# Reading an antibody interface on a ribonuclease P protein

An arginine rises from a strand of the target and meets the antibody's first heavy-chain loop, pairing with an aspartate and hydrogen bonding to the backbone. It belongs to the ribonuclease P protein component from Propionibacteriaceae, and the binder is an antibody Fv whose variants we compare round by round. Every structure and outcome here is a model's prediction, not an experimental result.

Target sequence: MLPAALRMRSAAEFRRTISSGVRSGRSTLVVHAHQPVTDGGGTTTVGFVVSKAVGGAVVRNRVKRRLRHLSVPLLAETPAGTRVVVRALPPAATAPELGNDLRGAWHGCLRKLAAYRPKQPAPETARR

Starting design: VH: QVQLVQSGAEVKKPGASVKVSCKASGYNIDLYDLNWMRQAPGQGLEWMGWIITVIDDLTYADKFQGRVTFTLDTSISTAYMELSRLRSDDTAVYYCAREALTDYPGALEKWGQGTLVTVSS VL: DVVMTQSPLSLPVTLGQPASISCRSSQSLLNDYGTNKLHWYLQKPGQSPQLLIYLVSNRAWGVPDRFSGSGSGTDFTLKISRVEAEDVGVYYCMQTVQSPYTFGQGTKLEIK

The predicted pose of the binder on its target:
Amino acid sequence: MLPAALRMRSAAEFRRTISSGVRSGRSTLVVHAHQPVTDGGGTTTVGFVVSKAVGGAVVRNRVKRRLRHLSVPLLAETPAGTRVVVRALPPAATAPELGNDLRGAWHGCLRKLAAYRPKQPAPETARR
Amino acid sequence: QVQLVQSGAEVKKPGASVKVSCKASGYNIDLYDLNWMRQAPGQGLEWMGWIITVIDDLTYADKFQGRVTFTLDTSISTAYMELSRLRSDDTAVYYCAREALTDYPGALEKWGQGTLVTVSS
Amino acid sequence: DVVMTQSPLSLPVTLGQPASISCRSSQSLLNDYGTNKLHWYLQKPGQSPQLLIYLVSNRAWGVPDRFSGSGSGTDFTLKISRVEAEDVGVYYCMQTVQSPYTFGQGTKLEIK
């Protein structure tokens, strides 16, 4: 179960993550990830969007629930201050490989974030 | 076949409004983010704004703020751009274009055929 | 607003010869992740623009390998190694690093 504190809440956060972040796609989904200037944040959040082309409300809610469940271990390995949006595509409605696609796309985003922003030692005052 | 098919040419008087449609053929319009541009005769391209279609989130270029409205009707896979209080310098070809979804964000990979709007007194 | 400046604005070229188009931005096009958000389009006479190059140097599907892009930060270049008749049209650079997205003025390539 995805804790409420890790759930992305605002439309502005979704917009910024989609428009300013990195992307990694698979046949069933696209993952977007963004690390805003991070020193005040600390909490990684995830949001889920499901296109109406995926299906009716029942199908879309089922896809969302599956993705929330599958994202829990991925969040545990994600650096603090990361914003993630998972965008489900029509094949997500029936794909048995949804978990593999999510892991692959999520790790693809993490590799892209790490390749540009190598970690720097925090200033001593920032550690507080 | 993936296409963006726009509505036909329009002639308008100053002060009127125009509504240009953009129908997605071969895919569902809320799968891809959509941008609107225009091009005055003999001139370059000008971005008007975009829709992040899956969350129905809009951004308008400041120049058009207050005069332009983007809407989306997913039931018929059609987006609309309405420009109000038309002036003669709004005479242009108006384009919709979809943004690539995956590894090349921001790139406008498919364009509609364009809609000429002529504003004359 | 990011101002995009192309040069030359008019580019007459002999068939089979190389062509080069410059695009300069008033600010860096480098996003937070080291990606330069610059794209190139060709608008052939009487047609809609078509994507040529995305993210500086990546050719769009179906674009011949005689087209190449390079550059970083504020200075970018589109090159055509051997101009062909079908390359006639107006070339635009576009930035998508920040809103509003902006285009260069266009470079009209024509065969002399």

The prefixes H: and L: mark the binder's heavy and light chains, and residues without a prefix belong to the target. Numbering is sequential along each chain and follows no antibody scheme.

## The first loop of each chain

Q: In round 1, which direction does the predicted affinity move with L:Y33H?

A: Downward, so the starting design stays. In CDR-L1, L:Tyr33 lies against Gly21, Val22, His34, Leu113, Tyr116 and Arg117, and hydrogen bonds to His34 and the Gln35 backbone. The histidine variant cannot be placed reliably, so we can only infer that a shorter, more polar ring suits this patch less well.

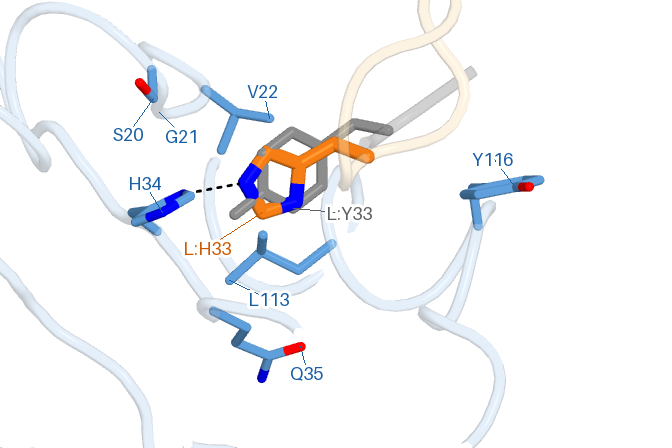
L:Y33H, with the old side chain in gray, the new one in orange, and target residues including Val22, His34 and Leu113 in blue. Throughout, dashed lines are the polar contacts of just the one model drawn; only those that persist from model to model count as bonds in the text.

Q: In round 2, would swapping the starting design for the H:L31V variant improve our hit?

A: Yes, a large predicted improvement, and it becomes the best design so far. In CDR-H1, valine keeps leucine's contact with Pro90 and its backbone hydrogen bond to Arg87, but gives up Ala53. Elsewhere, H:Leu101 picks up Leu89 and L:Tyr33 leaves Arg117. The compact, branched side chain may let the loops settle better, though these modest shifts hardly explain so large a gain.

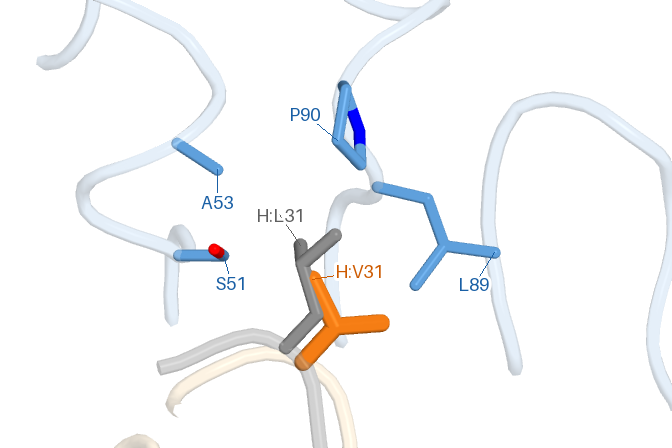
H:L31V beside Ser51, Ala53, Leu89 and Pro90.

Q: In round 3, will L:D32R let the binder engage the target more strongly?

A: No, about as strongly in the model, so the aspartate stays. This CDR-L1 residue only grazes His34 and Tyr116. Arginine reaches His34 and Val37 and hydrogen bonds to the Gln35 backbone. The cost of holding a long, flexible side chain still may cancel what those contacts offer.

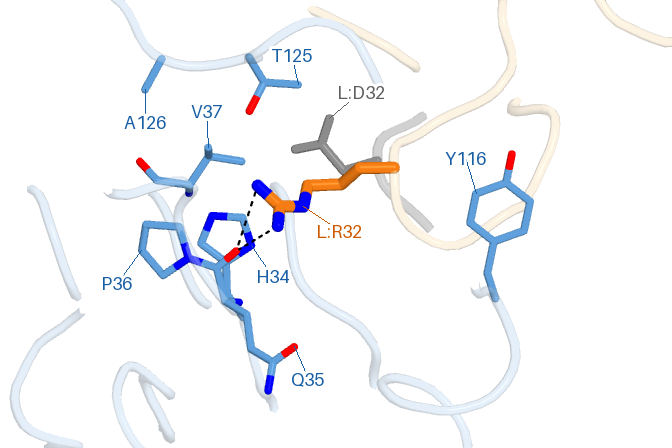
L:D32R near His34, Gln35, Val37 and Tyr116.

## The heavy chain's polar contacts

Q: In round 4, which way does the computed affinity move with H:N28A and H:D57S together?

A: Upward, and both substitutions are carried forward. H:Asn28 in CDR-H1 rests on Ala53, which alanine only brushes. H:Asp57 in CDR-H2 forms a salt bridge with the helical Arg15, which serine scarcely reaches in this variant. Meanwhile, the backbone of H:Asp30 gains a hydrogen bond to Arg87. Better seating of CDR-H1 could outweigh the losses, but neither substitution can claim the credit alone.

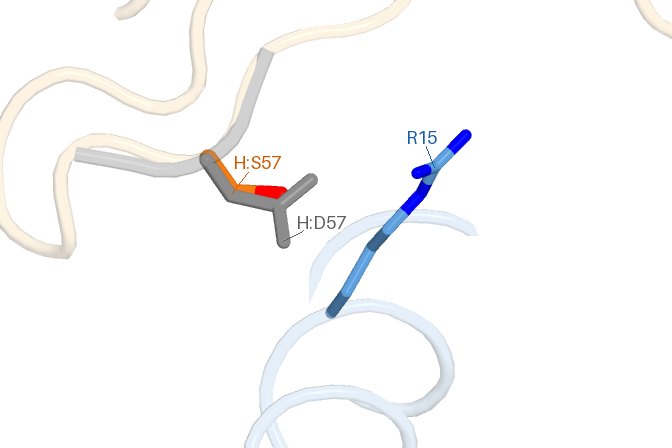
H:D57S next to Arg15.

Q: In round 5, would trading the best design so far for a variant with H:D30K and H:D33Y be an improvement?

A: No, a large predicted setback, and both CDR-H1 aspartates stay. H:Asp30 hydrogen bonds to Ser51 and the Lys52 backbone, while H:Asp33 makes the salt bridge with Arg87. The variant has no trustworthy structure to inspect. Removing acids and adding a positive charge plausibly suits this basic surface poorly, though the substitutions' effects cannot be separated.

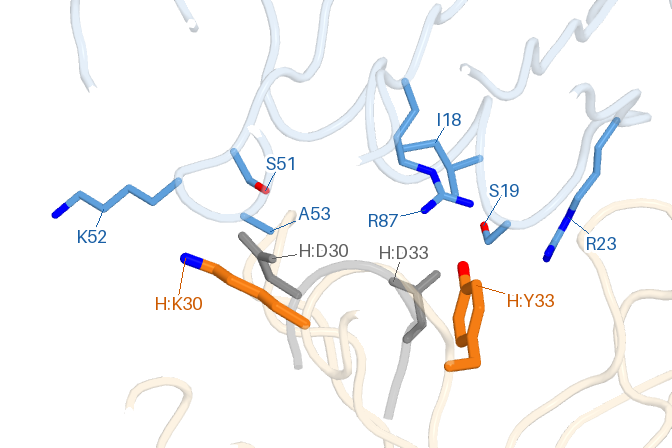
H:D30K and H:D33Y among target residues including Arg23, Ser51, Lys52 and Arg87.

## Across the target's strands and the neighboring helix

Q: In round 6, will H:L101V with L:Y33H make the binder hold the target more strongly?

A: No, less strongly by prediction, and neither is kept. In CDR-H3, valine preserves the backbone hydrogen bond to Arg23 and the contact with Val30, but touches Arg87 in place of Leu89. L:His33 still bonds to His34 and adds Gly21, yet loses Tyr116 and the bond to the Gln35 backbone. Given round 1, the histidine could account for the drop, leaving the valine's effect unknown.

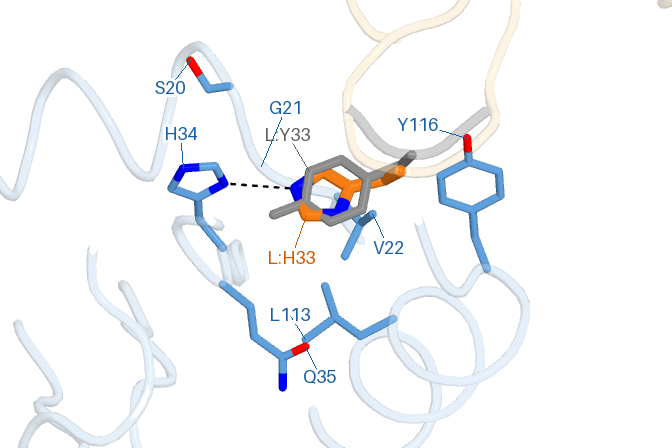
L:Y33H with Gly21, Val22, His34, Gln35, Leu113 and Tyr116.

Q: In round 7, where does the modelled affinity go with H:D33I and H:I52D?

A: Steeply downward, and both are dropped. H:Asp33 pairs with Arg87, and H:Ile52 in CDR-H2 lies against Arg15 and Ile18 on a target helix. No dependable pose emerges for the variant. Isoleucine cannot form the salt bridge, and aspartate puts a charge beside the nonpolar Ile18, so either mismatch could be responsible.

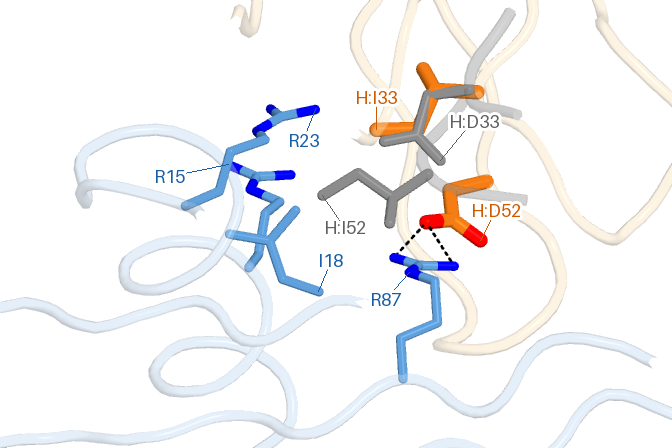
H:I52D and H:D33I with Arg15, Ile18, Arg23 and Arg87.

Q: In round 8, would switching to the H:E99W variant improve our hit?

A: No, it is predicted to be a lateral change, and glutamate stays. H:Glu99 in CDR-H3 forms a salt bridge with Arg23 in the starting design, but only skims it in the best design so far. Tryptophan finds no lasting target contact. Such a drastic swap passing unnoticed suggests that this side chain contributes little here.

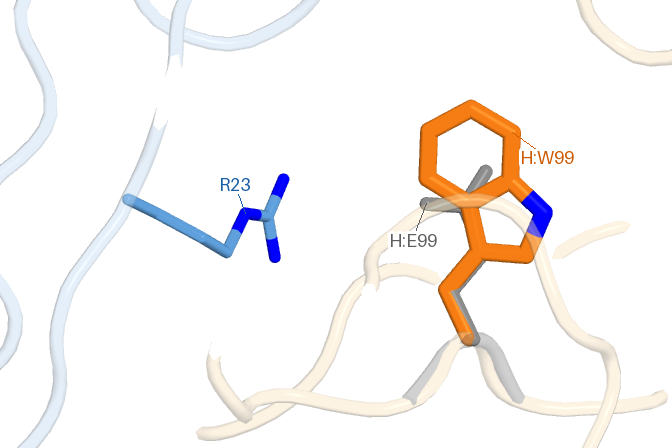
H:E99W near Arg23.

## Along CDR-L1, CDR-H1 and CDR-H2

Q: In round 9, will L:D32R strengthen engagement now that the round 4 substitutions are in place?

A: No, binding is expected to be about as strong, and the design is unchanged. Where aspartate makes only glancing contact, arginine lies along His34, Pro36 and Val37 and again bonds to the Gln35 backbone. A busier interface is not necessarily a better one.

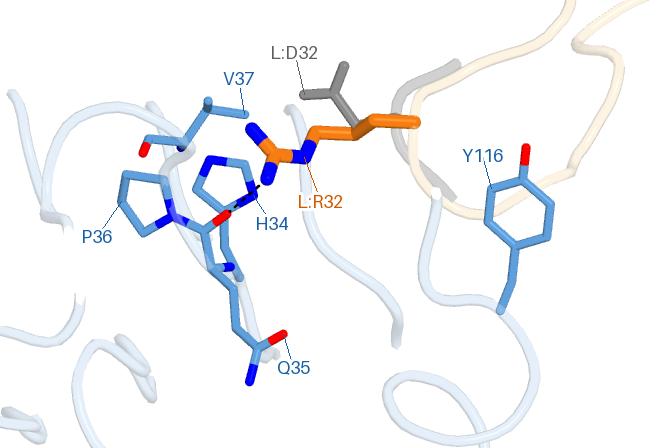
L:D32R alongside His34, Gln35, Pro36, Val37 and Tyr116.

Q: In round 10, which direction does the predicted affinity take with H:D30Q?

A: Downward, so H:Asp30 remains. The aspartate nestles against Ser51, hydrogen bonds to it and to the Lys52 backbone, and uses its own backbone to bond with Arg87. Glutamine exchanges all of this for a contact with Ala53. Although it can also accept hydrogen bonds, it is longer and neutral, and this spot appears to prefer a short carboxylate.

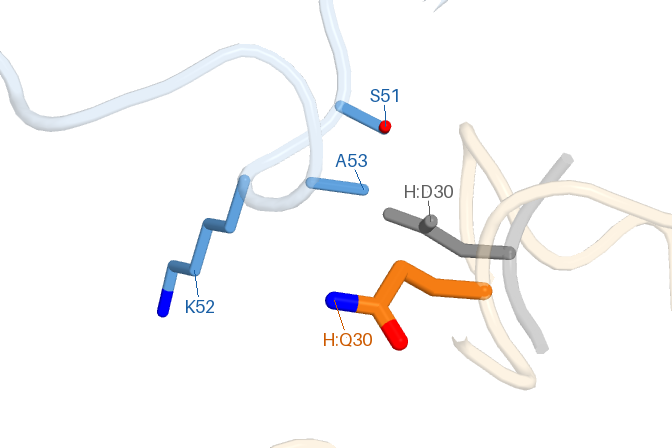
H:D30Q beside Ser51, Lys52 and Ala53.

Q: In round 11, would the L:D32G variant improve on the best design so far?

A: No, the model sees a sideways move, and it is not adopted. Aspartate brushes His34 and Tyr116, while glycine just brushes Tyr116. With an acid, a base and no side chain at all faring alike, the target seems largely indifferent to this position.

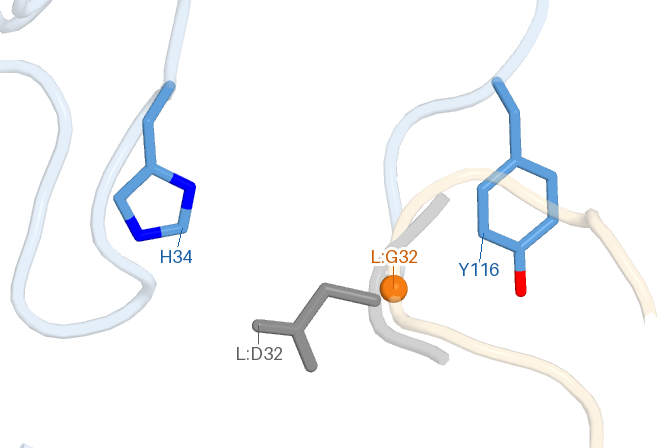
L:D32G near His34 and Tyr116.

Q: In round 12, will H:L58P let the binder engage the target more strongly?

A: Yes, more strongly by prediction, giving a new best design so far. Neither leucine nor proline makes steady contact with the target from this CDR-H2 position. Elsewhere, L:Tyr33 gains Gly21 and loses Tyr116, and H:Ile55 loses Phe14. These contacts do not explain the gain. Proline restricts the backbone, so it may favor a useful loop shape.

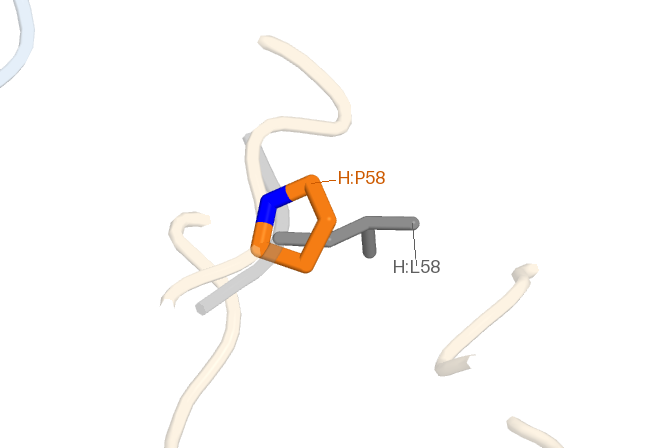
H:L58P, with no target residue close enough to be drawn.

## The His34 patch and the strands beside it

Q: In round 13, which way does the computed affinity move with L:Y33S?

A: Downward, and tyrosine stays. It sits against Gly21, Val22, His34 and Leu113 while hydrogen bonding to His34 and the Gln35 backbone. Serine only skirts these residues. It too has a hydroxyl, but presumably lacks the reach to place it and the ring to cover the nonpolar surface.

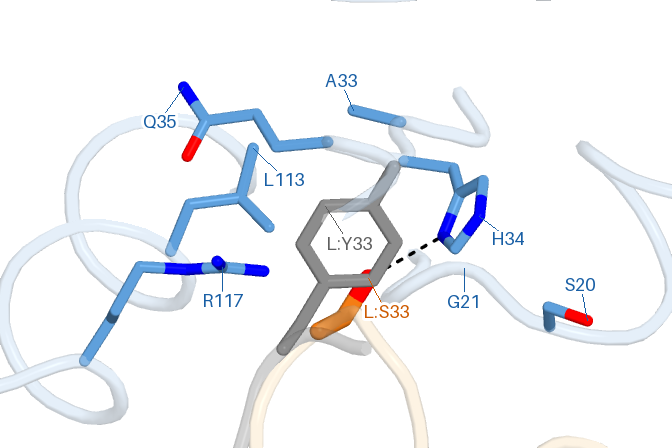
L:Y33S, with the old binder laid onto the new pose, near Gly21, His34, Gln35 and Leu113.

Q: In round 14, would a variant with H:E99D and L:Y33F give us a better hit?

A: No, a predicted setback, and neither is carried forward. At H:99, aspartate grazes Arg23 just as glutamate does. Phenylalanine keeps Val22 and Leu113 and adds Tyr116, but loses Gly21, His34 and tyrosine's hydrogen bonds. New contacts from H:Ile55 to Phe14 and Arg15, and from L:Asp32 to Tyr116, do not compensate. Since H:99 tolerates tryptophan, the missing hydroxyl is the likelier cause, though this round does not isolate it.

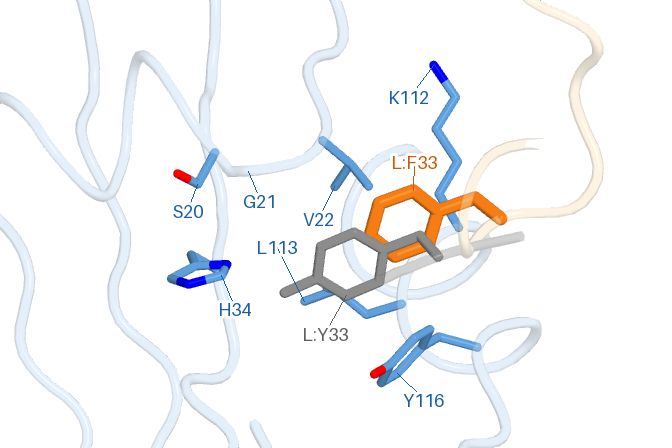
L:Y33F among Gly21, Val22, His34, Leu113 and Tyr116.

Q: In round 15, will H:D33L with H:L101E tighten the binder's hold?

A: No, the modelled hold is weaker, and both are discarded. H:Leu33 gives up the Arg87 salt bridge and merely brushes Ile18. H:Glu101 loses leucine's packing against Val30 and Leu89, along with the backbone bond to Arg23.

The binder also shifts. H:Thr102 and H:Asp103 now bond to Arg23 through their backbones and H:Tyr104 meets Gly21, while H:Asp30 and H:Thr53 release Arg87 and H:Pro105 leaves Arg23. A greasy residue facing a charge and a charge facing a greasy patch could each contribute.

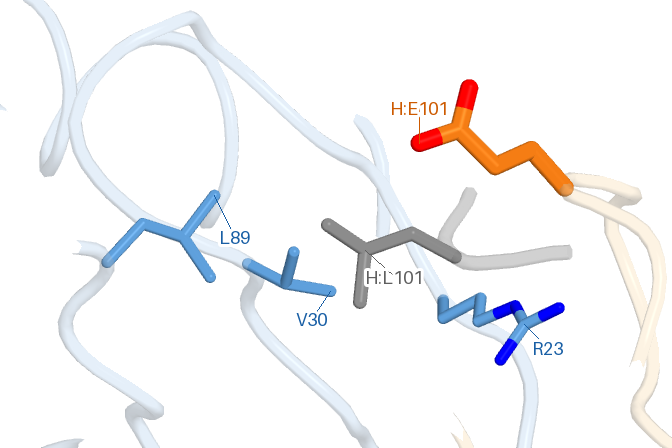
H:L101E with Arg23, Val30 and Leu89.

Q: In round 16, where does the predicted affinity move with L:D32R and L:T96S?

A: Nowhere; it stays put, and so does the design. Arginine again replaces aspartate's faint contacts with packing on His34, Pro36 and Val37 and a bond to the Gln35 backbone, while its neighbor L:Tyr33 loses Gly21. In CDR-L3, neither threonine nor serine at L:96 holds on to the target, which fits a neutral result.

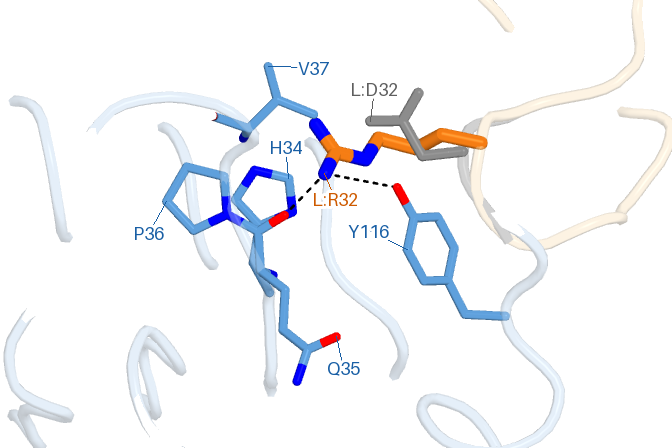
L:D32R next to His34, Gln35, Pro36, Val37 and Tyr116.

Q: In round 17, would swapping the best design so far for one with H:I55Q and L:Y33V improve our hit?

A: No, a large predicted setback, and neither is kept. In CDR-H2, glutamine retains isoleucine's contact with Val49 and adds Phe14, setting a polar amide near nonpolar residues. L:Val33 keeps Val22 and Leu113 but loses Gly21, His34 and the bond to Gln35. Elsewhere, H:Val54 gains Val50, L:Lys37 bonds to the Ser19 backbone, and H:Leu101 loses Leu89. Earlier rounds cast suspicion on losing the tyrosine, and the glutamine may deepen the loss.

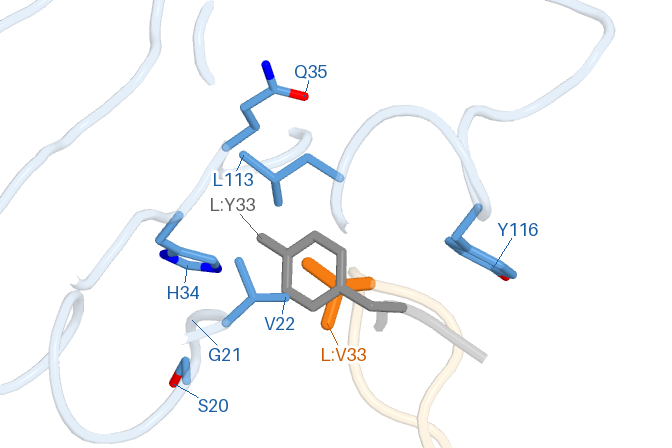
L:Y33V with Gly21, Val22, His34, Gln35 and Leu113.

## The whole interface

The best design overall is the one from round 12. It carries H:N28A, H:L31V, H:D57S and H:L58P, has a confidently modelled interface, and is predicted to bind far better than the start.

Final design: VH: QVQLVQSGAEVKKPGASVKVSCKASGYAIDVYDLNWMRQAPGQGLEWMGWIITVIDSPTYADKFQGRVTFTLDTSISTAYMELSRLRSDDTAVYYCAREALTDYPGALEKWGQGTLVTVSS VL: DVVMTQSPLSLPVTLGQPASISCRSSQSLLNDYGTNKLHWYLQKPGQSPQLLIYLVSNRAWGVPDRFSGSGSGTDFTLKISRVEAEDVGVYYCMQTVQSPYTFGQGTKLEIK

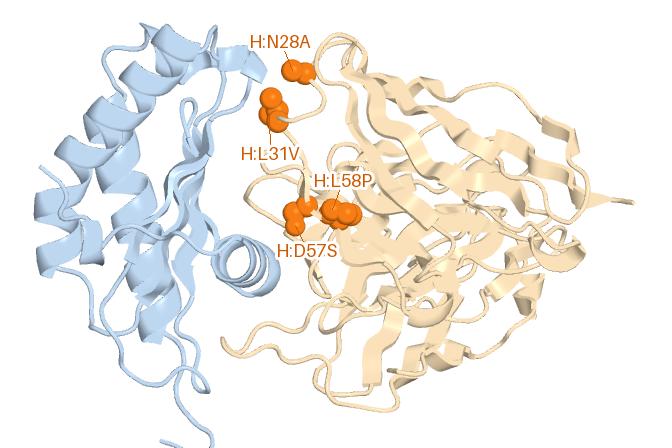
The whole final complex, with the target in pale blue, the binder in pale orange, and side chains that differ from the start as orange spheres.

Around Arg87 and Ser51, the predictions favor short acids. H:Asp30 bonds to Ser51 and the Lys52 backbone, and even glutamine is a poorer fit. H:Asp33 pairs with Arg87, and every variant lacking it fares worse, though always with a second substitution. Between them, valine is strongly preferred to leucine at H:31.

At the His34 patch, they favor tyrosine at L:33, with a ring for Val22 and Leu113 and a hydroxyl at the far end for hydrogen bonding. Nonpolar side chains also seem to suit H:52 against Ile18, H:55 against Val49, and H:101 against Val30 and Leu89, although that evidence comes from paired substitutions.

Proline is favored at H:58, as is the pairing of small residues at H:28 and H:57, where serine hydrogen bonds to Arg15 in the final model. The substitutions tried at L:32, L:96 and H:99 appear to offer little. Above all, the predictions argue against removing the CDR-H1 acids, trimming the CDR-L1 tyrosine, or putting polar groups on the nonpolar contacts.